The target is a thylakoid-associated protein from Nostocales.

Target sequence: MTEQELLEAMKLTIIARDWQGYLSFRRQLIALDPKFQSKMRAFYEELSDADLIAYADYFGFDQKLPNHIKEYLKIKEKAKQEERERLAQERTSAWETTIQSSKPILRKPSKD

Starting nanobody, numbered sequentially along the chain: QVQLQESGGGLVQAGGSLRLSCAVSGISISNRNMYWYRQAPGKQRELVAIIKPDGEGFYADSAKGRFTISRDNTKNTVYLQMDNLKPEDTAVYYCNAYYDDLWYWGQGTQVTVSS

This is the structural model for those sequences.
Amino acid sequence: MTEQELLEAMKLTIIARDWQGYLSFRRQLIALDPKFQSKMRAFYEELSDADLIAYADYFGFDQKLPNHIKEYLKIKEKAKQEERERLAQERTSAWETTIQSSKPILRKPSKD
Amino acid sequence: QVQLQESGGGLVQAGGSLRLSCAVSGISISNRNMYWYRQAPGKQRELVAIIKPDGEGFYADSAKGRFTISRDNTKNTVYLQMDNLKPEDTAVYYCNAYYDDLWYWGQGTQVTVSS
Repeated sequence: MTEQELLEAMKLTIIARDWQGYLSFRRQLIALDPKFQSKMRAFYEELSDADLIAYADYFGFDQKLPNHIKEYLKIKEKAKQEERERLAQERTSAWETTIQSSKPILRKPSKD
Repeated sequence: QVQLQESGGGLVQAGGSLRLSCAVSGISISNRNMYWYRQAPGKQRELVAIIKPDGEGFYADSAKGRFTISRDNTKNTVYLQMDNLKPEDTAVYYCNAYYDDLWYWGQGTQVTVSS
């Protein structure tokens, strides 16, 4: 496949959420053009925001992603970390309630 | 052993229609994306269409509005309906599957569109 045909196939596999197919075509493209990684920014700019969000959710952070997609990933990670902290605090509070009712002197472990 | 067998190719006049079939054995297609490719004389293979397990199809720009990919999981078979055919659609058409890090190809079916 030519470089143009591979680029079209990569776009189609992202639209289809076909990540295995995408990776296979990307490997072929890099074999034809080893410098394609420097062109990833231009490739991302051809995709819709919905396709980029799905891509970023699957593959994670890439410095060449558009700024608003990188910000989406940061917000998502922050929300995930805040939820983990809330669950840990709820478990600590349940433990403290249990200790208060059975033995008031136990110290809770340091969080860090 | 994974085998794919294409059929339904032939000679057709421009503006005509063909329906290609791909019978698959050795794996179930029910949970897999399936693909149609084509290769014109002296050219590399190009991806024409993808079908997801749920039956949703995705098409290259050259095929949009003219081609329809479909599947019948009970027959383990994928189809390509090709309408309003043009001489530029002349190629060998292949179905394929990606399984266990390998691409499996059929032998292809010839489609020839006369002007």

All structures here are modelled, and every effect on binding is a computed judgement of the interface, not a measurement.

The binder's CDR2 residue Phe58 rests against target Leu12, Ile15 and Ala16. How should F58A rank against the template, the best design so far, in predicted binding? Far below it. The model finds no reliable bound arrangement, probably because a methyl group cannot cover the hydrophobic helix surface that the ring buries.

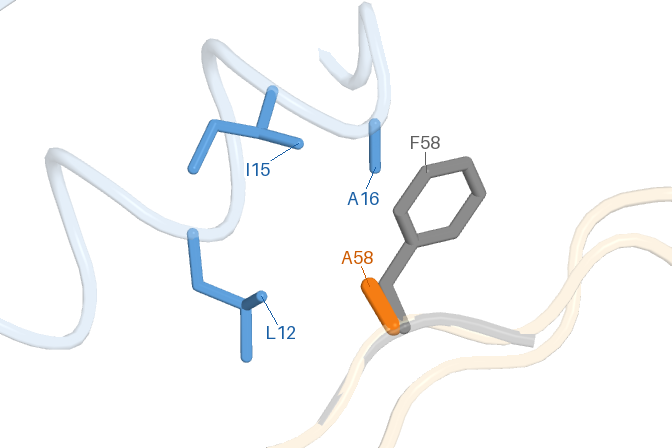
F58A laid onto the template's pose near target Leu12, Ile15 and Ala16, with the old side chain gray, the new one orange and target residues blue. Only one of the repeated predictions is pictured each time, with dashes for its possible hydrogen bonds; a bond that most other predictions lack is treated as absent in the text.

Binder Ile50, also in CDR2, lies against target Leu12 and Thr13. Is I50F expected to keep, gain or lose binding? It is likely to lose a great deal. No convincing complex emerges, which suggests that a rigid ring is too bulky for the space isoleucine fills.

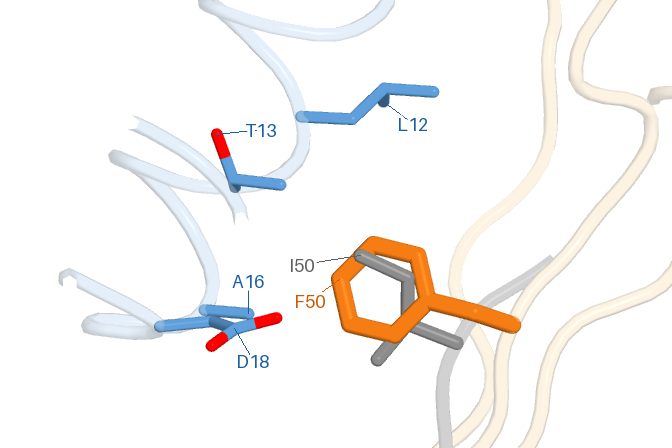
I50F beside target Leu12, Thr13, Ala16 and Asp18.

In CDR2, binder Lys52 touches target Ala16 and hydrogen-bonds to its backbone. Is the K52D variant predicted to bind less or more avidly than the template? Much less avidly. Its placement becomes uncertain. Aspartate cannot donate a hydrogen bond to a backbone carbonyl, and its charge may also be repelled by nearby target Asp18.

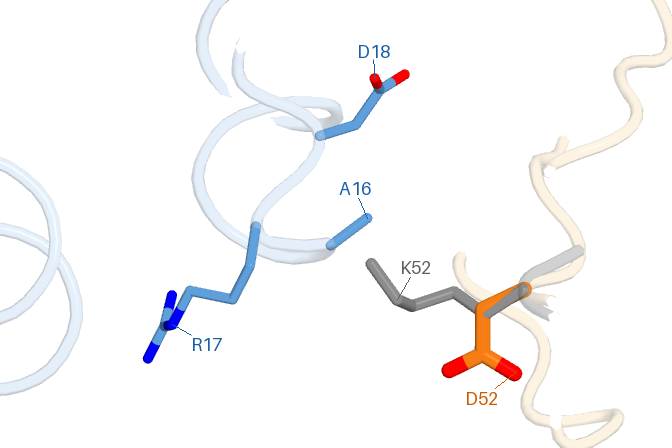
K52D beside target Ala16, Arg17 and Asp18.

The binder's CDR1 residue Tyr35 leans on target Asp18 and hydrogen-bonds to it, while Ile50 meets target Leu12 and Thr13. Does pairing Y35S with I50Y raise or lower predicted affinity? It lowers it sharply. The model cannot settle on a complex. Serine may fall short of Asp18, and tyrosine may crowd the site as phenylalanine seemed to, but the effects cannot be separated.

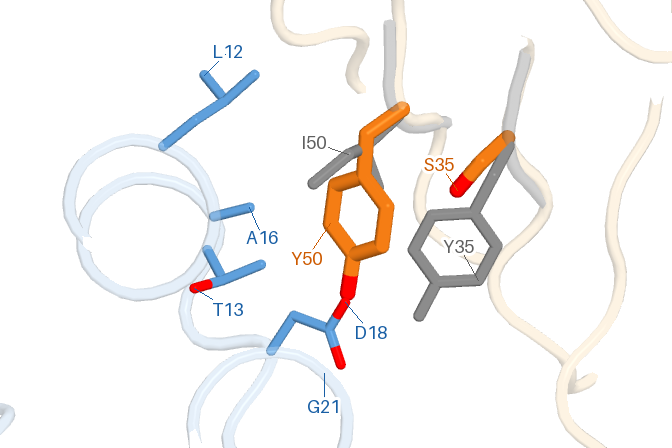
Y35S and I50Y laid onto the template's pose near target Leu12, Thr13, Ala16, Asp18 and Gly21.

Binder Lys52 bonds to the backbone of target Ala16, and Tyr59 in CDR2 only grazes target Leu12. Where should K52M with Y59F rank in predicted binding? Far below the template. No trustworthy binding mode is found. Methionine has much of lysine's length but lacks its charged donor, a plausible cause, although Y59F may contribute.

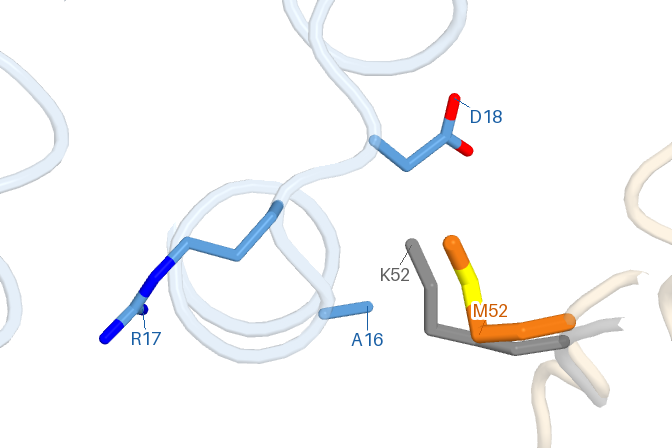
K52M beside target Ala16, Arg17 and Asp18.

In CDR3, binder Tyr98 sits against target Gln20. Would you expect Y98L to keep, gain or lose binding? A large gain is predicted, and this variant becomes the template. Leucine retains the Gln20 contact, while binder Trp103 loses touch with target Gly21. The contacts alone do not explain the gain, though a compact nonpolar group may fit this helix better than a long ring.

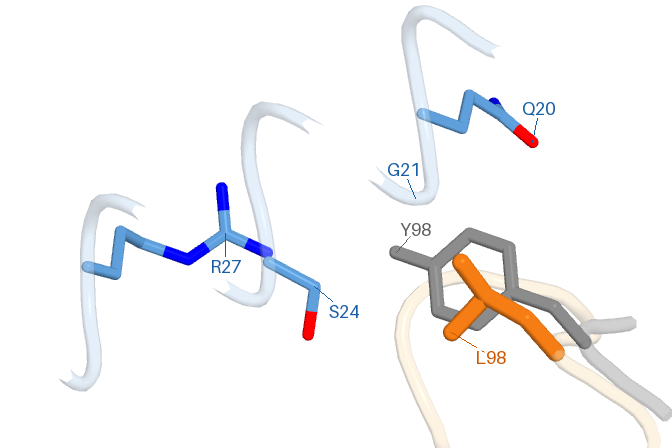
Y98L beside target Gln20, Gly21, Ser24 and Arg27.

Binder Leu98 now supplies that contact with target Gln20. Should L98N bind less or more avidly than the template? Much less avidly, by prediction. Asparagine hardly reaches Gln20, and binder Trp103 loses contact with target Phe25, although binder Phe58 picks up target Leu12. Since asparagine is close to leucine in size, nonpolar character probably matters here.

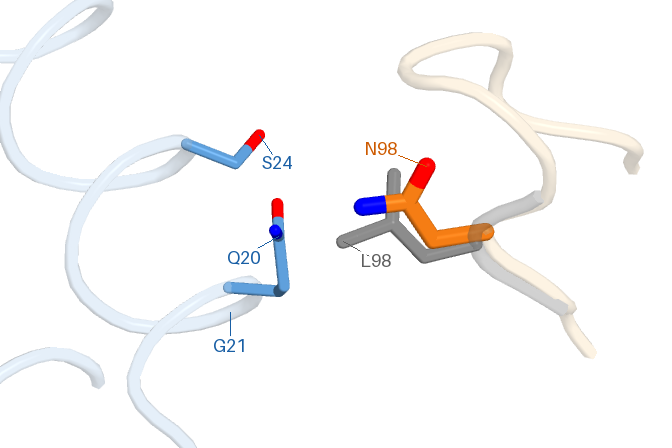
L98N beside target Gln20, Gly21 and Ser24.

Binder Tyr59 makes only glancing contact with target Leu12. Does Y59I gain or lose affinity? Neither: predicted affinity is about the same, and the template keeps tyrosine. Isoleucine skims Leu12 just as lightly, so this position seems peripheral, with no need for a ring or hydroxyl.

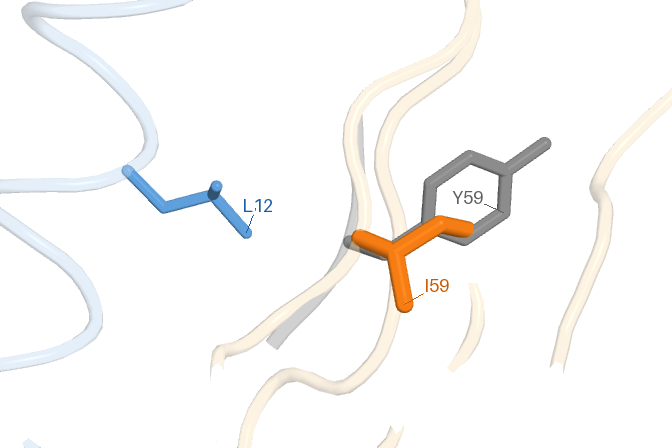
Y59I beside target Leu12.

In the current template, binder Phe58 covers target Ile15 and Ala16. How should F58W rank in predicted binding? Far below the template. Tryptophan touches the same residues, so the contacts do not account for the drop. Taken with the alanine result, it suggests a need for a particular size and shape, which extra hydrophobic area cannot replace.

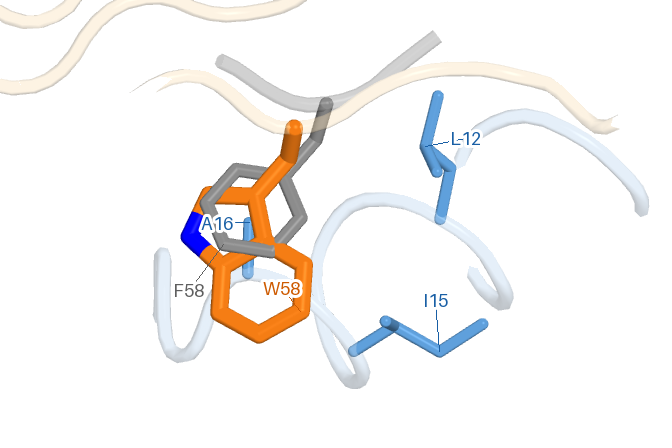
F58W beside target Leu12, Ile15 and Ala16.

Binder Tyr35 offers target Asp18 both a ring surface and a hydrogen bond. Is Y35H expected to keep, gain or lose binding? It is likely to lose heavily. The model no longer places the nanobody with confidence. Histidine is aromatic and can donate a hydrogen bond, but it is shorter and probably cannot reach where the tyrosine hydroxyl does.

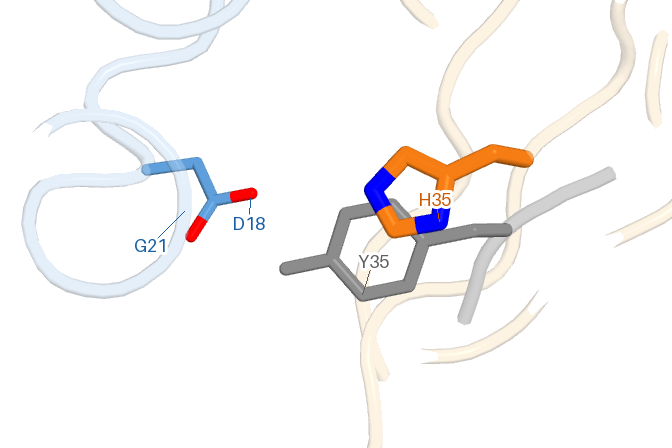
Y35H beside target Asp18 and Gly21.

Binder Asn33 in CDR1 hydrogen-bonds to target Asp18, and Leu98 rests on target Gln20. With N33S and L98G together, is binding predicted to be less or more avid? Far less avid. Serine merely brushes Asp18, without the hydrogen bond, and glycine makes no lasting contact with the target. Either loss could be responsible, as could added flexibility in CDR3.

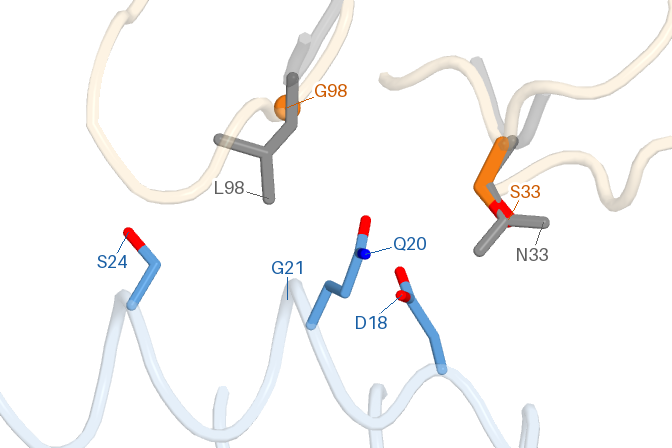
N33S and L98G beside target Asp18, Gln20, Gly21 and Ser24.

Binder Tyr59 skims target Leu12, while Leu102 in CDR3 has no consistent contact with the target. Does combining Y59L and L102I gain or lose affinity? It gains predicted affinity, and both mutations enter the template. Leu59 still only grazes Leu12 and Ile102 stays clear of the target, but the binder's framework Glu46 now lies against target Glu5. The benefit may be indirect, and neither mutation can be credited alone.

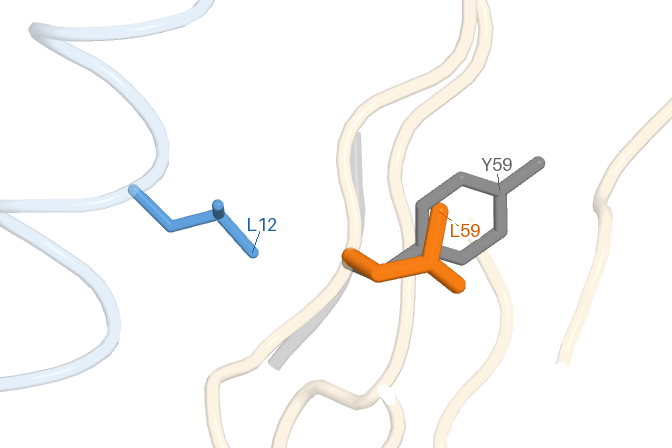
Y59L beside target Leu12.

Binder Tyr99, in CDR3, makes no persistent contact with the target. Where should Y99I rank in predicted binding? Above the template, which it replaces. Isoleucine does not engage the target either, though the binder's framework Tyr37 gains contact with target Met1. The cause is unclear, but a β-branched residue might steady the loop next to Leu98.

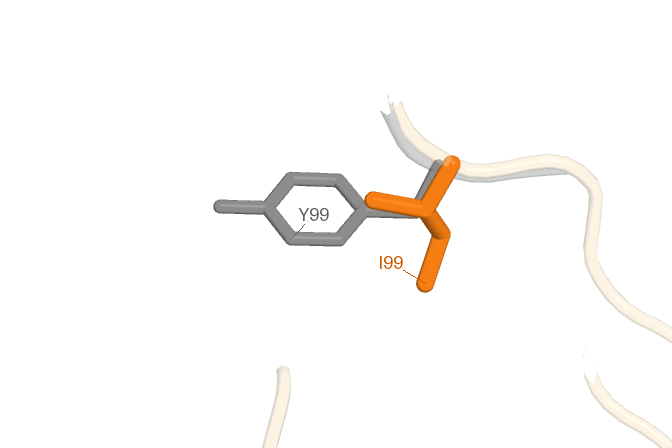
Y99I, with no target residue close enough to be drawn.

Binder Phe58 lies over target Ile15 and Ala16, and its neighbour Leu59 lightly touches target Leu12. Are F58L and L59V together expected to keep, gain or lose binding? They are likely to lose a lot. Both new residues keep those contacts, but binder Tyr37 parts from target Met1. Given the earlier sensitivity of position 58 and tolerance at 59, losing the ring is the likelier cause, though this trial does not isolate it.

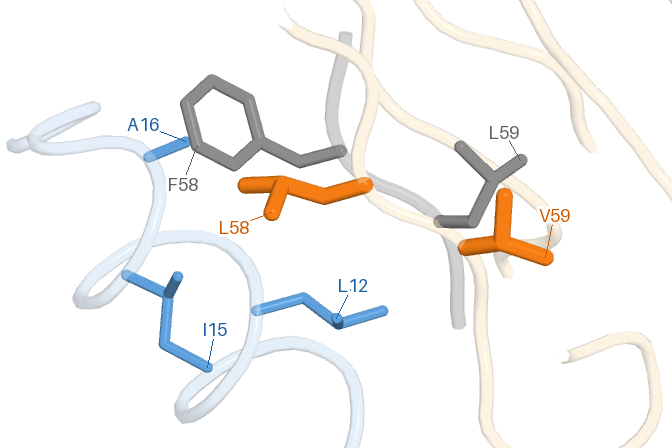
F58L and L59V beside target Leu12, Ile15 and Ala16.

Binder Asn33 forms a neutral hydrogen bond with target Asp18. Should the N33K variant bind less or more avidly than the template? Less avidly, according to the prediction. Lysine lies against Asp18 and forms a salt bridge, yet this apparently does not repay the cost of confining a flexible chain and stripping water from its charge.

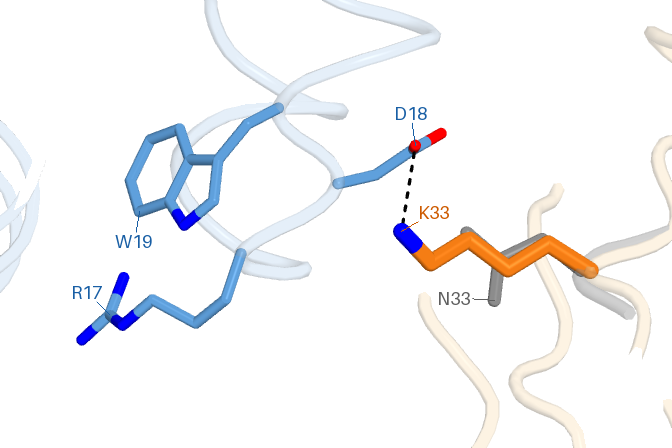
N33K beside target Arg17, Asp18 and Trp19.

Starting again from binder Asn33 and its hydrogen bond to target Asp18, does N33R gain or lose affinity? It loses a great deal of predicted affinity. Arginine presses against Asp18, forms a salt bridge with it and hydrogen-bonds to the backbone of target Arg17, while binder Trp103 loses its close fit against target Ser24. A long cation here may nudge the rest of the interface out of place, so added local bonds need not help the whole.

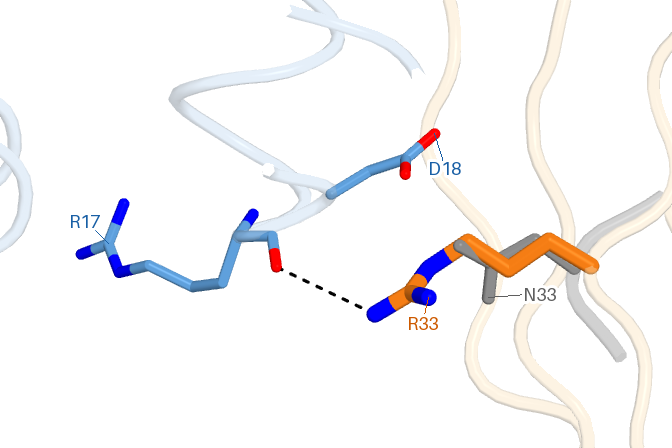
N33R beside target Arg17 and Asp18.

Binder Tyr35 touches and hydrogen-bonds to target Asp18, and Lys52 bonds to the backbone of target Ala16. How should Y35T with K52L rank in predicted binding? Far below the template. The model yields no dependable complex. Threonine is probably too short to reach Asp18, and leucine has no side-chain donor. This fits the earlier trials at both positions, without showing which loss matters more.

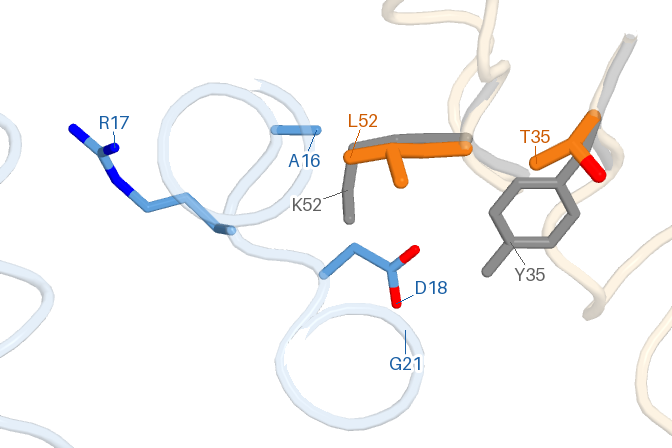
Y35T and K52L laid onto the template's pose near target Ala16, Arg17, Asp18 and Gly21.

The best design overall carries Y59L, Y98L, Y99I and L102I. It has a confidently modelled interface and is predicted to bind far better than the starting nanobody.

Its sequence is: QVQLQESGGGLVQAGGSLRLSCAVSGISISNRNMYWYRQAPGKQRELVAIIKPDGEGFLADSAKGRFTISRDNTKNTVYLQMDNLKPEDTAVYYCNALIDDIWYWGQGTQVTVSS

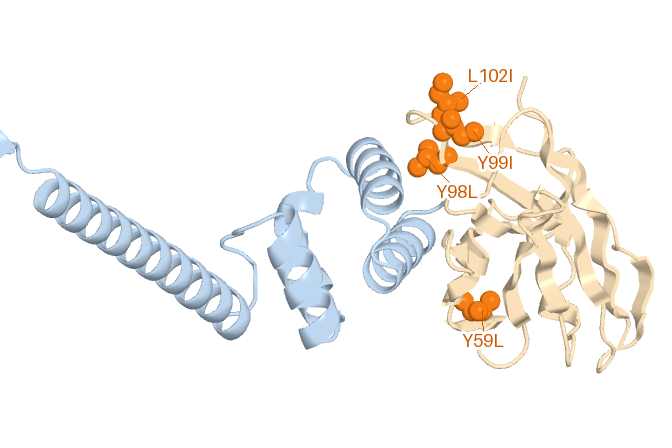
The whole final complex, with the target pale blue, the binder pale orange and the side chains that differ from the start as orange spheres.

For this target, the predictions favor closely fitted hydrophobic side chains over the helix surface around its Leu12, Thr13, Ile15 and Ala16, supplied by binder Ile50 and Phe58. At the adjoining loop and helix end, they favor precisely placed hydrogen-bond donors: binder Asn33 and Tyr35 for target Asp18, and Lys52 for the backbone of target Ala16. Against target Gln20, they prefer a medium-sized nonpolar residue, binder Leu98.

Binder Tyr37, Leu47 and Trp103 gather around target Phe25, with Trp103 also hydrogen-bonding to target Ser24 and binder Gln44 to the backbone of target Met1. These positions are never mutated, so their preferences remain untested. Binder positions 59, 99 and 102 have little direct contact and offer room for tuning, with Ile99 favored individually and Leu59 and Ile102 as a pair.

The predictions argue against an aromatic ring at binder position 50, a smaller or larger residue at 58, a shorter one at 35, loss of the donor at 52, and a small polar residue or a return to tyrosine at 98. They also disfavor a long cation at 33, even when it forms a salt bridge with target Asp18.